Designing a nanobody against a ribbon-helix-helix protein

Let's begin with a phenylalanine, an aromatic ring presented on a helix, with a valine one turn before it and a cysteine one turn after. It belongs to our target, a ribbon-helix-helix domain-containing protein from Alphaproteobacteria.

Here is the target sequence: MPGPVKRSVMIAGHSTSISLEPPFWDALVAAARAEDIPLNALVAQIDADRVLDPDPPNLASAIRVWLFERACRSQ

And here is our starting nanobody: QLQLVESGGGLVQAGGSMRLSCAASGSSSNYIMGWHRQAPGKQRELVAAIADGSTFYDDSVKGRFTISRDNTKNTVYLQMNSLKVEDTAVYYCARLDYGPGIKLYWGQGTQVTVSS

Predicted starting complex, target first:
Amino acid sequence: MPGPVKRSVMIAGHSTSISLEPPFWDALVAAARAEDIPLNALVAQIDADRVLDPDPPNLASAIRVWLFERACRSQ
Amino acid sequence: QLQLVESGGGLVQAGGSMRLSCAASGSSSNYIMGWHRQAPGKQRELVAAIADGSTFYDDSVKGRFTISRDNTKNTVYLQMNSLKVEDTAVYYCARLDYGPGIKLYWGQGTQVTVSS
């Protein structure tokens, strides 16, 4: 399986770089589609929740955990 | 089909320590794995997760629990220190394999009981 691929997402006027494995990226795109919001809006929501932690994880890690929780919730 | 087997649960006094193990029967280097817990009458909640060395902890366990992975044994561990009565629950490991076709696997669960 290929490793993480770096992609840019615009968050609050900033270009933010995210390194995700393609299946996680595809799952993130699918989740945004399911929520009927733009991908960058979903990433912004995850990022906003991430920074509420006084010791926040990096954004890619927060996205992976978010997708993991979503998968676990639906099963 | 991959199977997850939890072990290490049991009875422990508050303030004590316990290590849970989750061994997988297959091999894969591309996965995220985590521990969930379910206390009586409560919803199952994520406790800790690990992906490629990055870790996550629920606020209620941060600083007390440590998740780690040993790829040579295809096993994930949850070291639980400074245990509280509130940590009493059935602990389940879950594994999400990210390859062709994302697949989610659950263990059978192991009881952790913390007595005062």

Numbering runs sequentially along each chain, not by an antibody scheme. Every structure and effect on binding here is computed rather than measured, so take each as a plausible guess.

That phenylalanine is the target's F68, and the binder's I32, H36, L46, A49, A94 and L96 gather around it. The binder's CDR3 loop also reaches target P23 and F24, while CDR2 lies by target S61 and V65. Each trial edits the running best, and only improvements are carried forward.

Trial 1 changes I to L at position 32, in CDR1, and A to E at position 94, in CDR3. Predicted affinity is lower. Both original residues touch target F68, and I32 also meets target R64 and V65. The variant cannot be placed reliably, but burying a charge against the ring is a plausible cost.

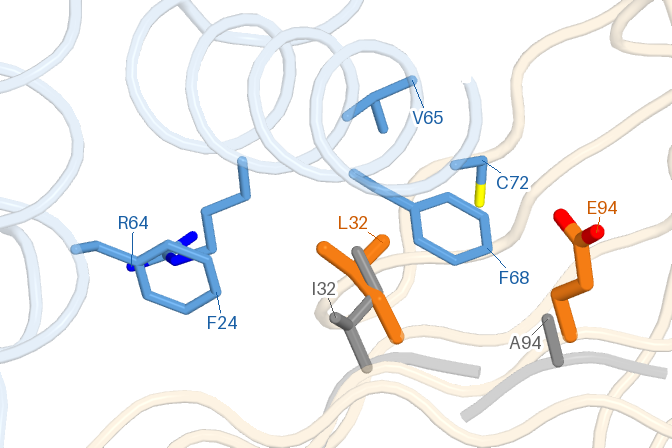
I to L at position 32 and A to E at position 94, with old side chains gray, new ones orange, and target residues, including R64, V65 and F68, blue. These views use one predicted model apiece and draw its polar contacts as dashes; the description keeps to bonds found in a majority of the models.

Trial 2, A to R at position 49 in CDR2 and L to N at position 104 in CDR3, is predicted to be strongly deleterious. Originally A49 rests against target F68, and L104 against target C72 and Q75. With no trustworthy structure of the variant, we can only suspect that polar groups suit these spots poorly.

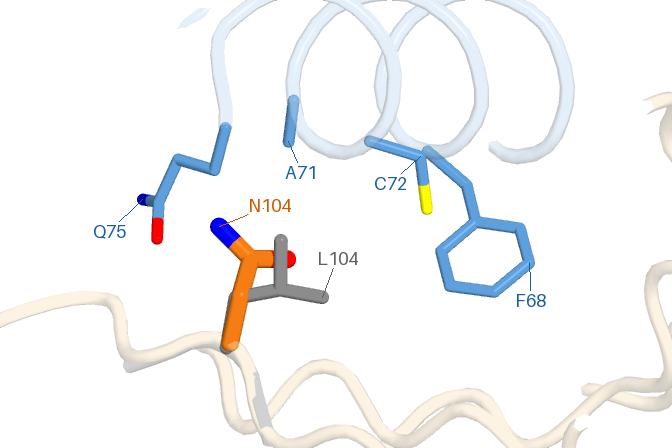
L to N at position 104, overlaid on the earlier pose, with target F68, A71, C72 and Q75.

In trial 3 we have A to L at position 94 and L to W at position 104, and predicted affinity is lower. L94 keeps target F68 and adds C72, while W104 trades target Q75 for F68 and A71. The binder's W106, however, loses target C72, so the added bulk may crowd out existing packing.

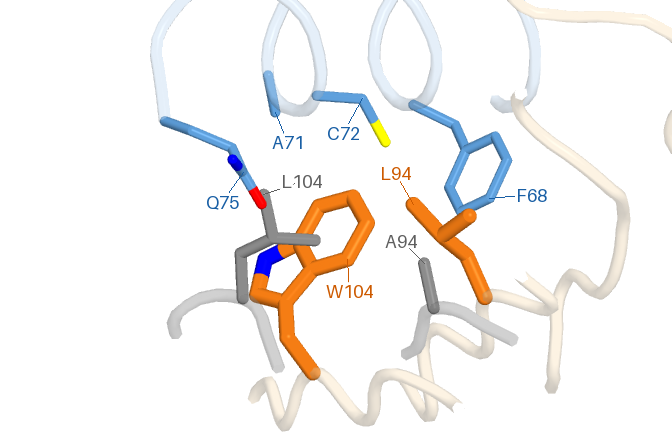
L to W at position 104 and A to L at position 94, with target F68, A71, C72 and Q75.

Trial 4 makes I to W at position 32 and A to W at position 94. Predicted affinity is much lower. Both positions face target F68, where there is probably no room for the pair of large rings, although no dependable arrangement emerges to confirm that.

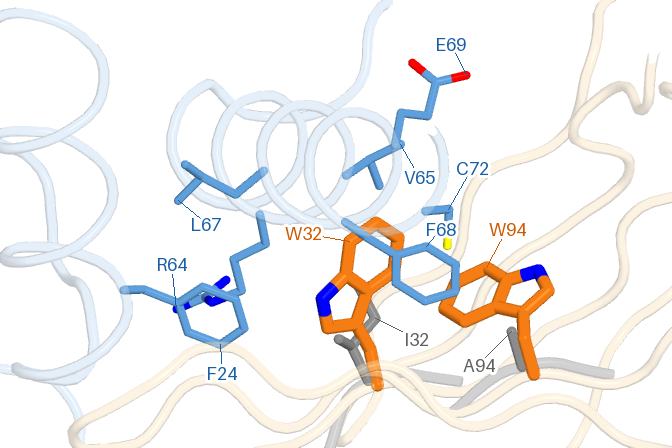
I to W at position 32 and A to W at position 94, overlaid on the earlier pose, with target F24, V65 and F68.

Trial 5 pairs S to A at position 54, in CDR2, with G to D at position 99, in CDR3, and is predicted to be beneficial. Position 54 gives up a hydrogen bond to target S61, while D99 settles against target M1, which the glycine only grazed. Perhaps that bond was not worth the cost of taking a hydroxyl out of water, but this trial cannot separate the edits. Both join the running best.

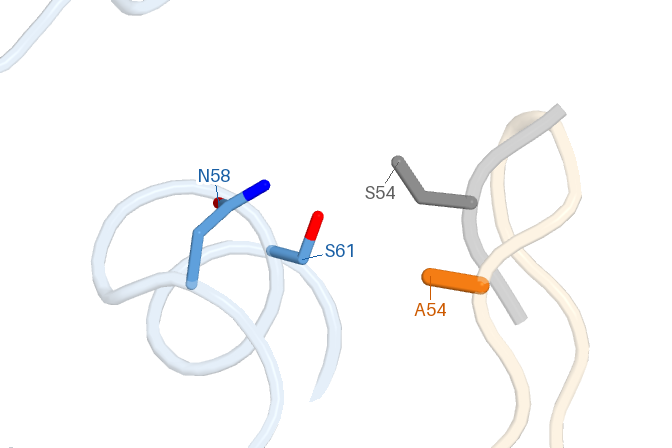
S to A at position 54, with target N58 and S61.

Trial 6 edits CDR3, with A to F at position 94 and Y to M at position 98. The pair is predicted to be strongly deleterious. It puts bulk beside target F68 and removes the ring lying against target E21 and F24. Either could hurt, and the variant's placement is too uncertain to tell us more.

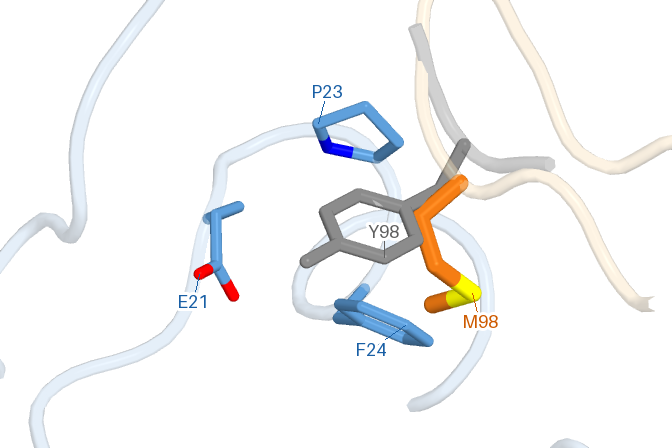
Y to M at position 98, overlaid on the earlier pose, with target E21, P23 and F24.

Trial 7 is a single edit, L to T at position 104, and predicted affinity is lower. The leucine covers target A71, C72 and Q75. Threonine keeps A71 and hydrogen bonds to Q75, but loses C72. Apparently nonpolar coverage of this helix end is worth more than the new bond.

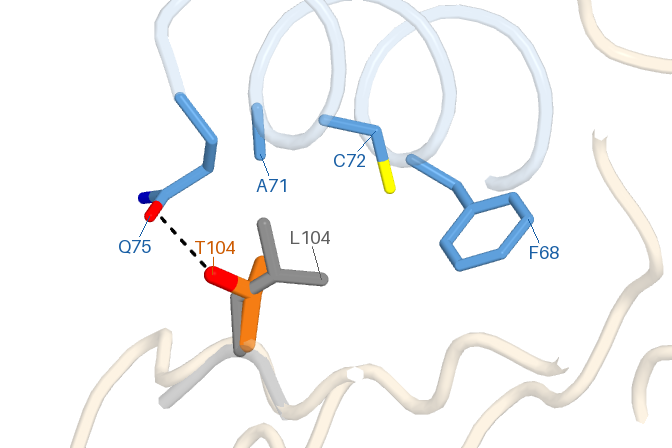
L to T at position 104, with target A71, C72 and Q75.

For trial 8, take F to Y at position 56, in CDR2, and D to P at position 99. This is predicted to be deleterious. F56 spreads across target P57, S61, A62 and V65, whereas tyrosine retains only V65. Position 99 touches target M1 either way, so suspicion falls on the added hydroxyl, without clearing the proline.

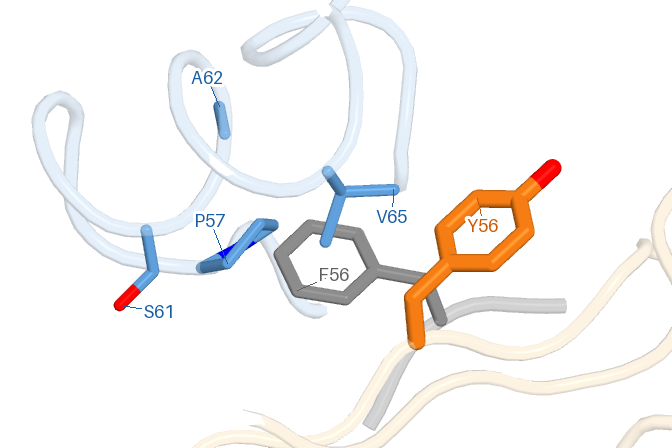
F to Y at position 56, with target P57, S61, A62 and V65.

Trial 9 brings A to D at position 51, in CDR2, and I to L at position 102, in CDR3. Predicted affinity is higher. Where alanine hardly reached target V65, D51 forms a hydrogen bond with target S61 and a salt bridge with target R64. L102 keeps target P23 and adds F24.

Elsewhere, binder L104 gains target F68 as binder L46 leaves it, binder W106 loses target Q75, and the salt bridge from binder K62 to target D53 opens. Charge pairing and broader nonpolar contact may both outweigh those losses, and we carry both edits forward.

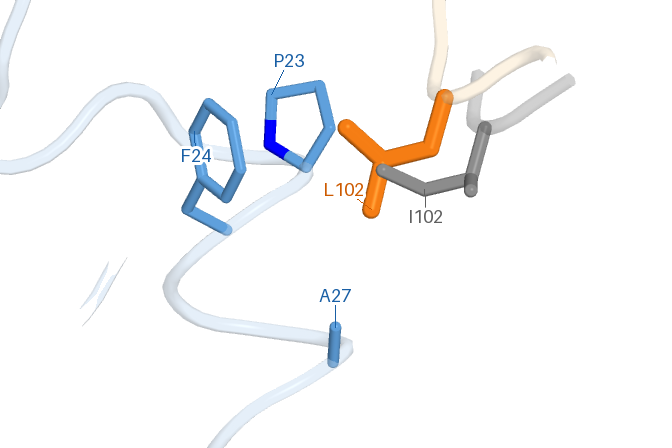
I to L at position 102, with target P23, F24 and A27.

Trial 10, R to E at position 95 in CDR3 and L to I at position 102, is predicted to be deleterious. Position 95 still only brushes target F68, and position 102 still meets target P23 and F24, so their contacts don't explain it. The effect may be indirect, since binder I32 loses target F24 and R64.

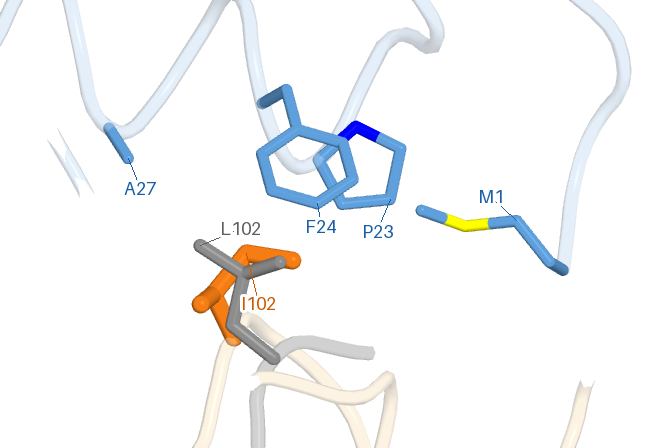
L to I at position 102, with target M1, P23, F24 and A27.

Trial 11 changes Y to L at position 98, and predicted affinity is about the same. Leucine preserves the contacts with target E21 and F24 and adds M1, suggesting that a ring is not essential here. The running best keeps its tyrosine.

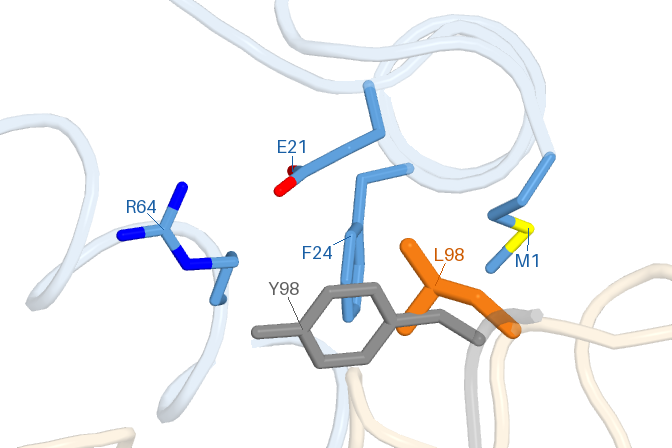
Y to L at position 98, with target M1, E21, F24 and R64.

With D to W at position 51 and L to V at position 96, in CDR3, trial 12 has lower predicted affinity. Tryptophan lies against target S61, R64 and V65 without the aspartate's polar bonds, and V96 keeps target F68 but swaps F24 for A71. The binder also shifts, pulling its F56 off target P57, S61 and A62, possibly to accommodate the tryptophan.

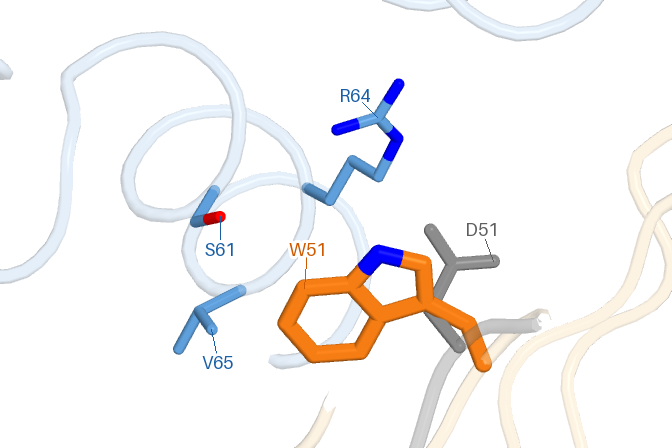
D to W at position 51, with the old binder overlaid on the new pose, beside target S61, R64 and V65.

Trial 13 combines Y to F at position 98 with L to D at position 102. Predicted affinity is far lower. F98 moves from target E21 toward P23 and L67, while D102 loses target F24 and scarcely reaches P23. Binder I32 and L96 lose target F24 too. A carboxylate seems a poor match for this nonpolar patch, though both edits may contribute.

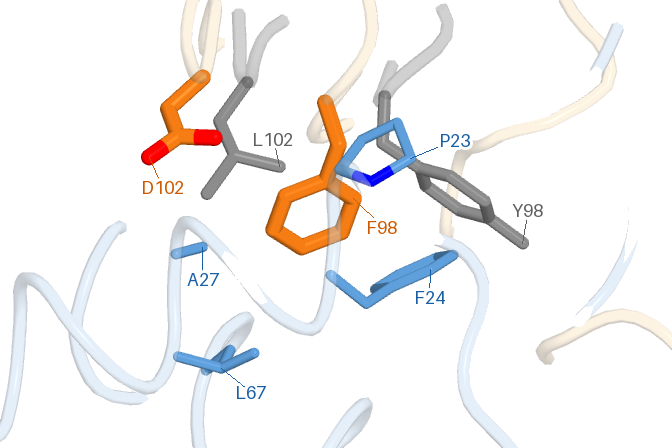
Y to F at position 98 and L to D at position 102, with the old binder overlaid on the new pose, beside target P23, F24, A27 and L67.

In trial 14, D to T at position 51 and L to R at position 102 are together predicted to be strongly deleterious. Threonine forfeits the bonds to target S61 and R64. Arginine hydrogen bonds to the backbone of target P23 and touches A27, but leaves F24. The new bond apparently cannot repay those losses.

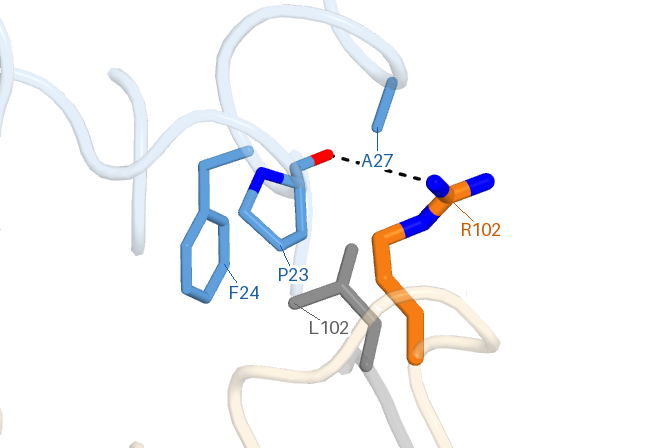
L to R at position 102, with target P23, F24 and A27.

Trial 15 makes I to M at position 32 and L to Q at position 104, and predicted affinity is much lower. M32 exchanges target F24 for V65. Q104 hydrogen bonds to the backbone of target A71 but gives up F68 and C72. That echoes the threonine at this position, although the methionine may share the blame.

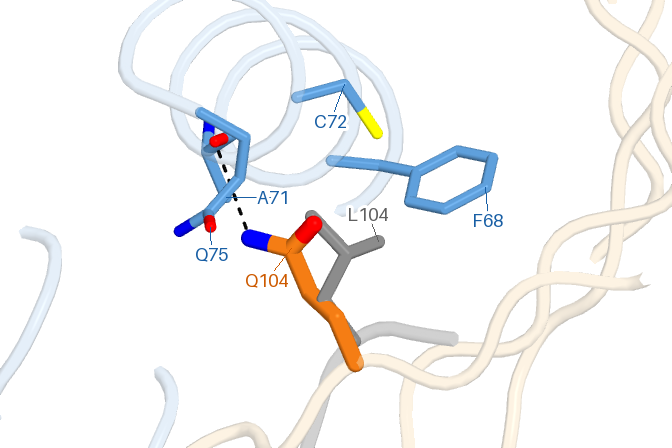
L to Q at position 104, with target F68, A71, C72 and Q75.

Trial 16, A to L at position 49 alone, is predicted to be deleterious. Leucine keeps target F68 and adds V65, but look at the rest of the binder: F56 loses target S61 and A62, and L104 loses target F68. The larger side chain seems to act as a wedge.

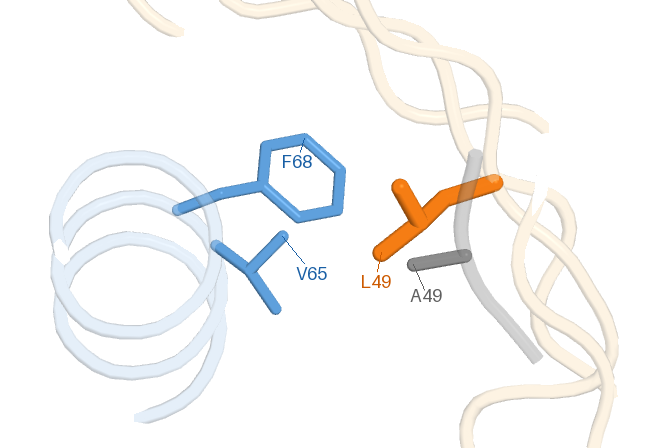
A to L at position 49, with target V65 and F68.

Trial 17 has I to P at position 32 and P to G at position 100, in CDR3. The pair is predicted to be neutral. Like isoleucine, P32 touches target F24, R64 and F68, which may be why it is tolerated. Position 100 loses only glancing contact with target M1 and P23, though neighboring contacts rearrange. Neither edit is kept.

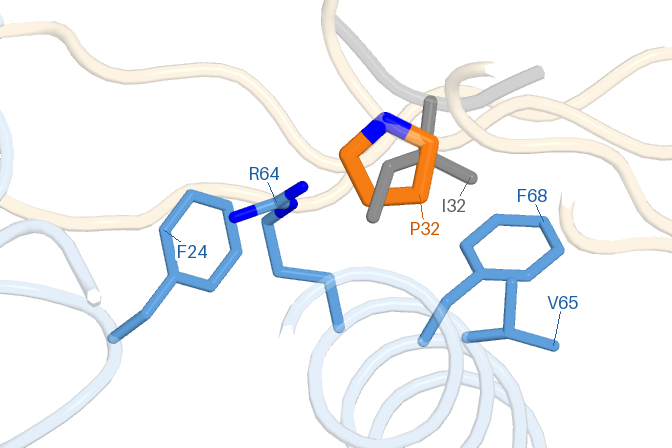
I to P at position 32, with target F24, R64, V65 and F68.

Trial 18 changes D to G at position 99, and predicted affinity is higher. Glycine loosens the contact with target M1, but binder Y98 now reaches target R64, perhaps because the loop bends more freely. We keep this return to the starting residue. It hints that A54 drove the gain in trial 5, although the surrounding design has since changed.

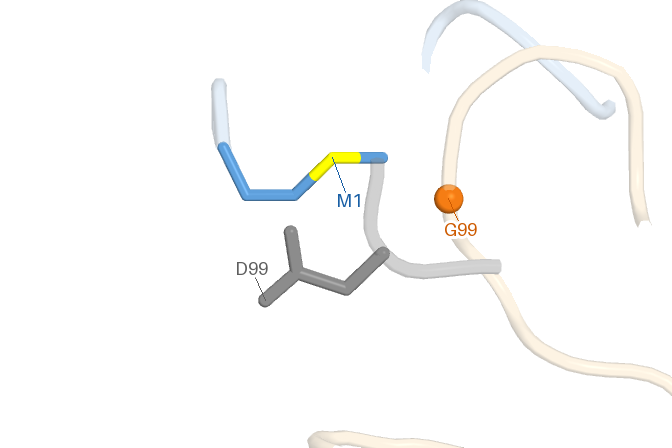
D to G at position 99, with target M1.

Trial 19, F to M at position 56 and R to F at position 95, is predicted to be deleterious. Methionine holds target V65 but loses P57, S61 and A62, and position 95 goes from skimming target F68 to no consistent contact. The uncovered patch at position 56 is a likely cause, though it is not tested alone.

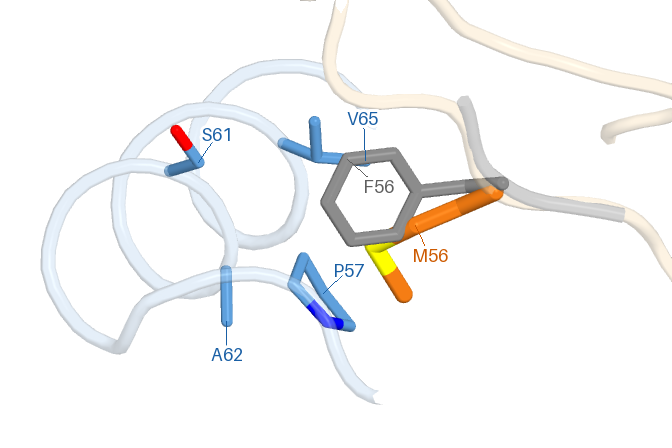
F to M at position 56, with target P57, S61, A62 and V65.

So the overall best is the design from trial 18, with predicted affinity far higher than at the start. It carries A to D at position 51, S to A at position 54 and I to L at position 102.

Here is its sequence: QLQLVESGGGLVQAGGSMRLSCAASGSSSNYIMGWHRQAPGKQRELVAAIDDGATFYDDSVKGRFTISRDNTKNTVYLQMNSLKVEDTAVYYCARLDYGPGLKLYWGQGTQVTVSS

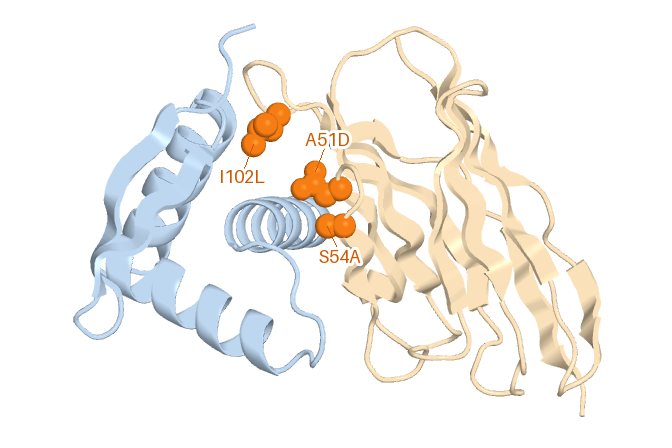
The whole final complex, with the target pale blue, the binder pale orange, and side chains that differ from the start as orange spheres.

What does this target want from a binder? The predictions favor a snug, largely nonpolar cradle around target F68, built from binder I32, H36, A49, A94, L96 and L104. They favor a small side chain at position 49, and probably at 94, where larger residues appear only in paired edits. At position 104 they favor leucine, spanning target F68, A71, C72 and Q75.

Around that center, on the evidence of paired edits, the predictions favor aspartate at position 51 for target S61 and R64, phenylalanine at 56 across target P57, A62 and V65, and leucine at 102 against target P23 and F24. Alanine appears to suit position 54, position 98 accepts tyrosine or leucine, and glycine is preferred to aspartate at 99. They disfavor extra bulk around target F68, charge at binder position 102, and trading nonpolar packing for a hydrogen bond at the edge of the site.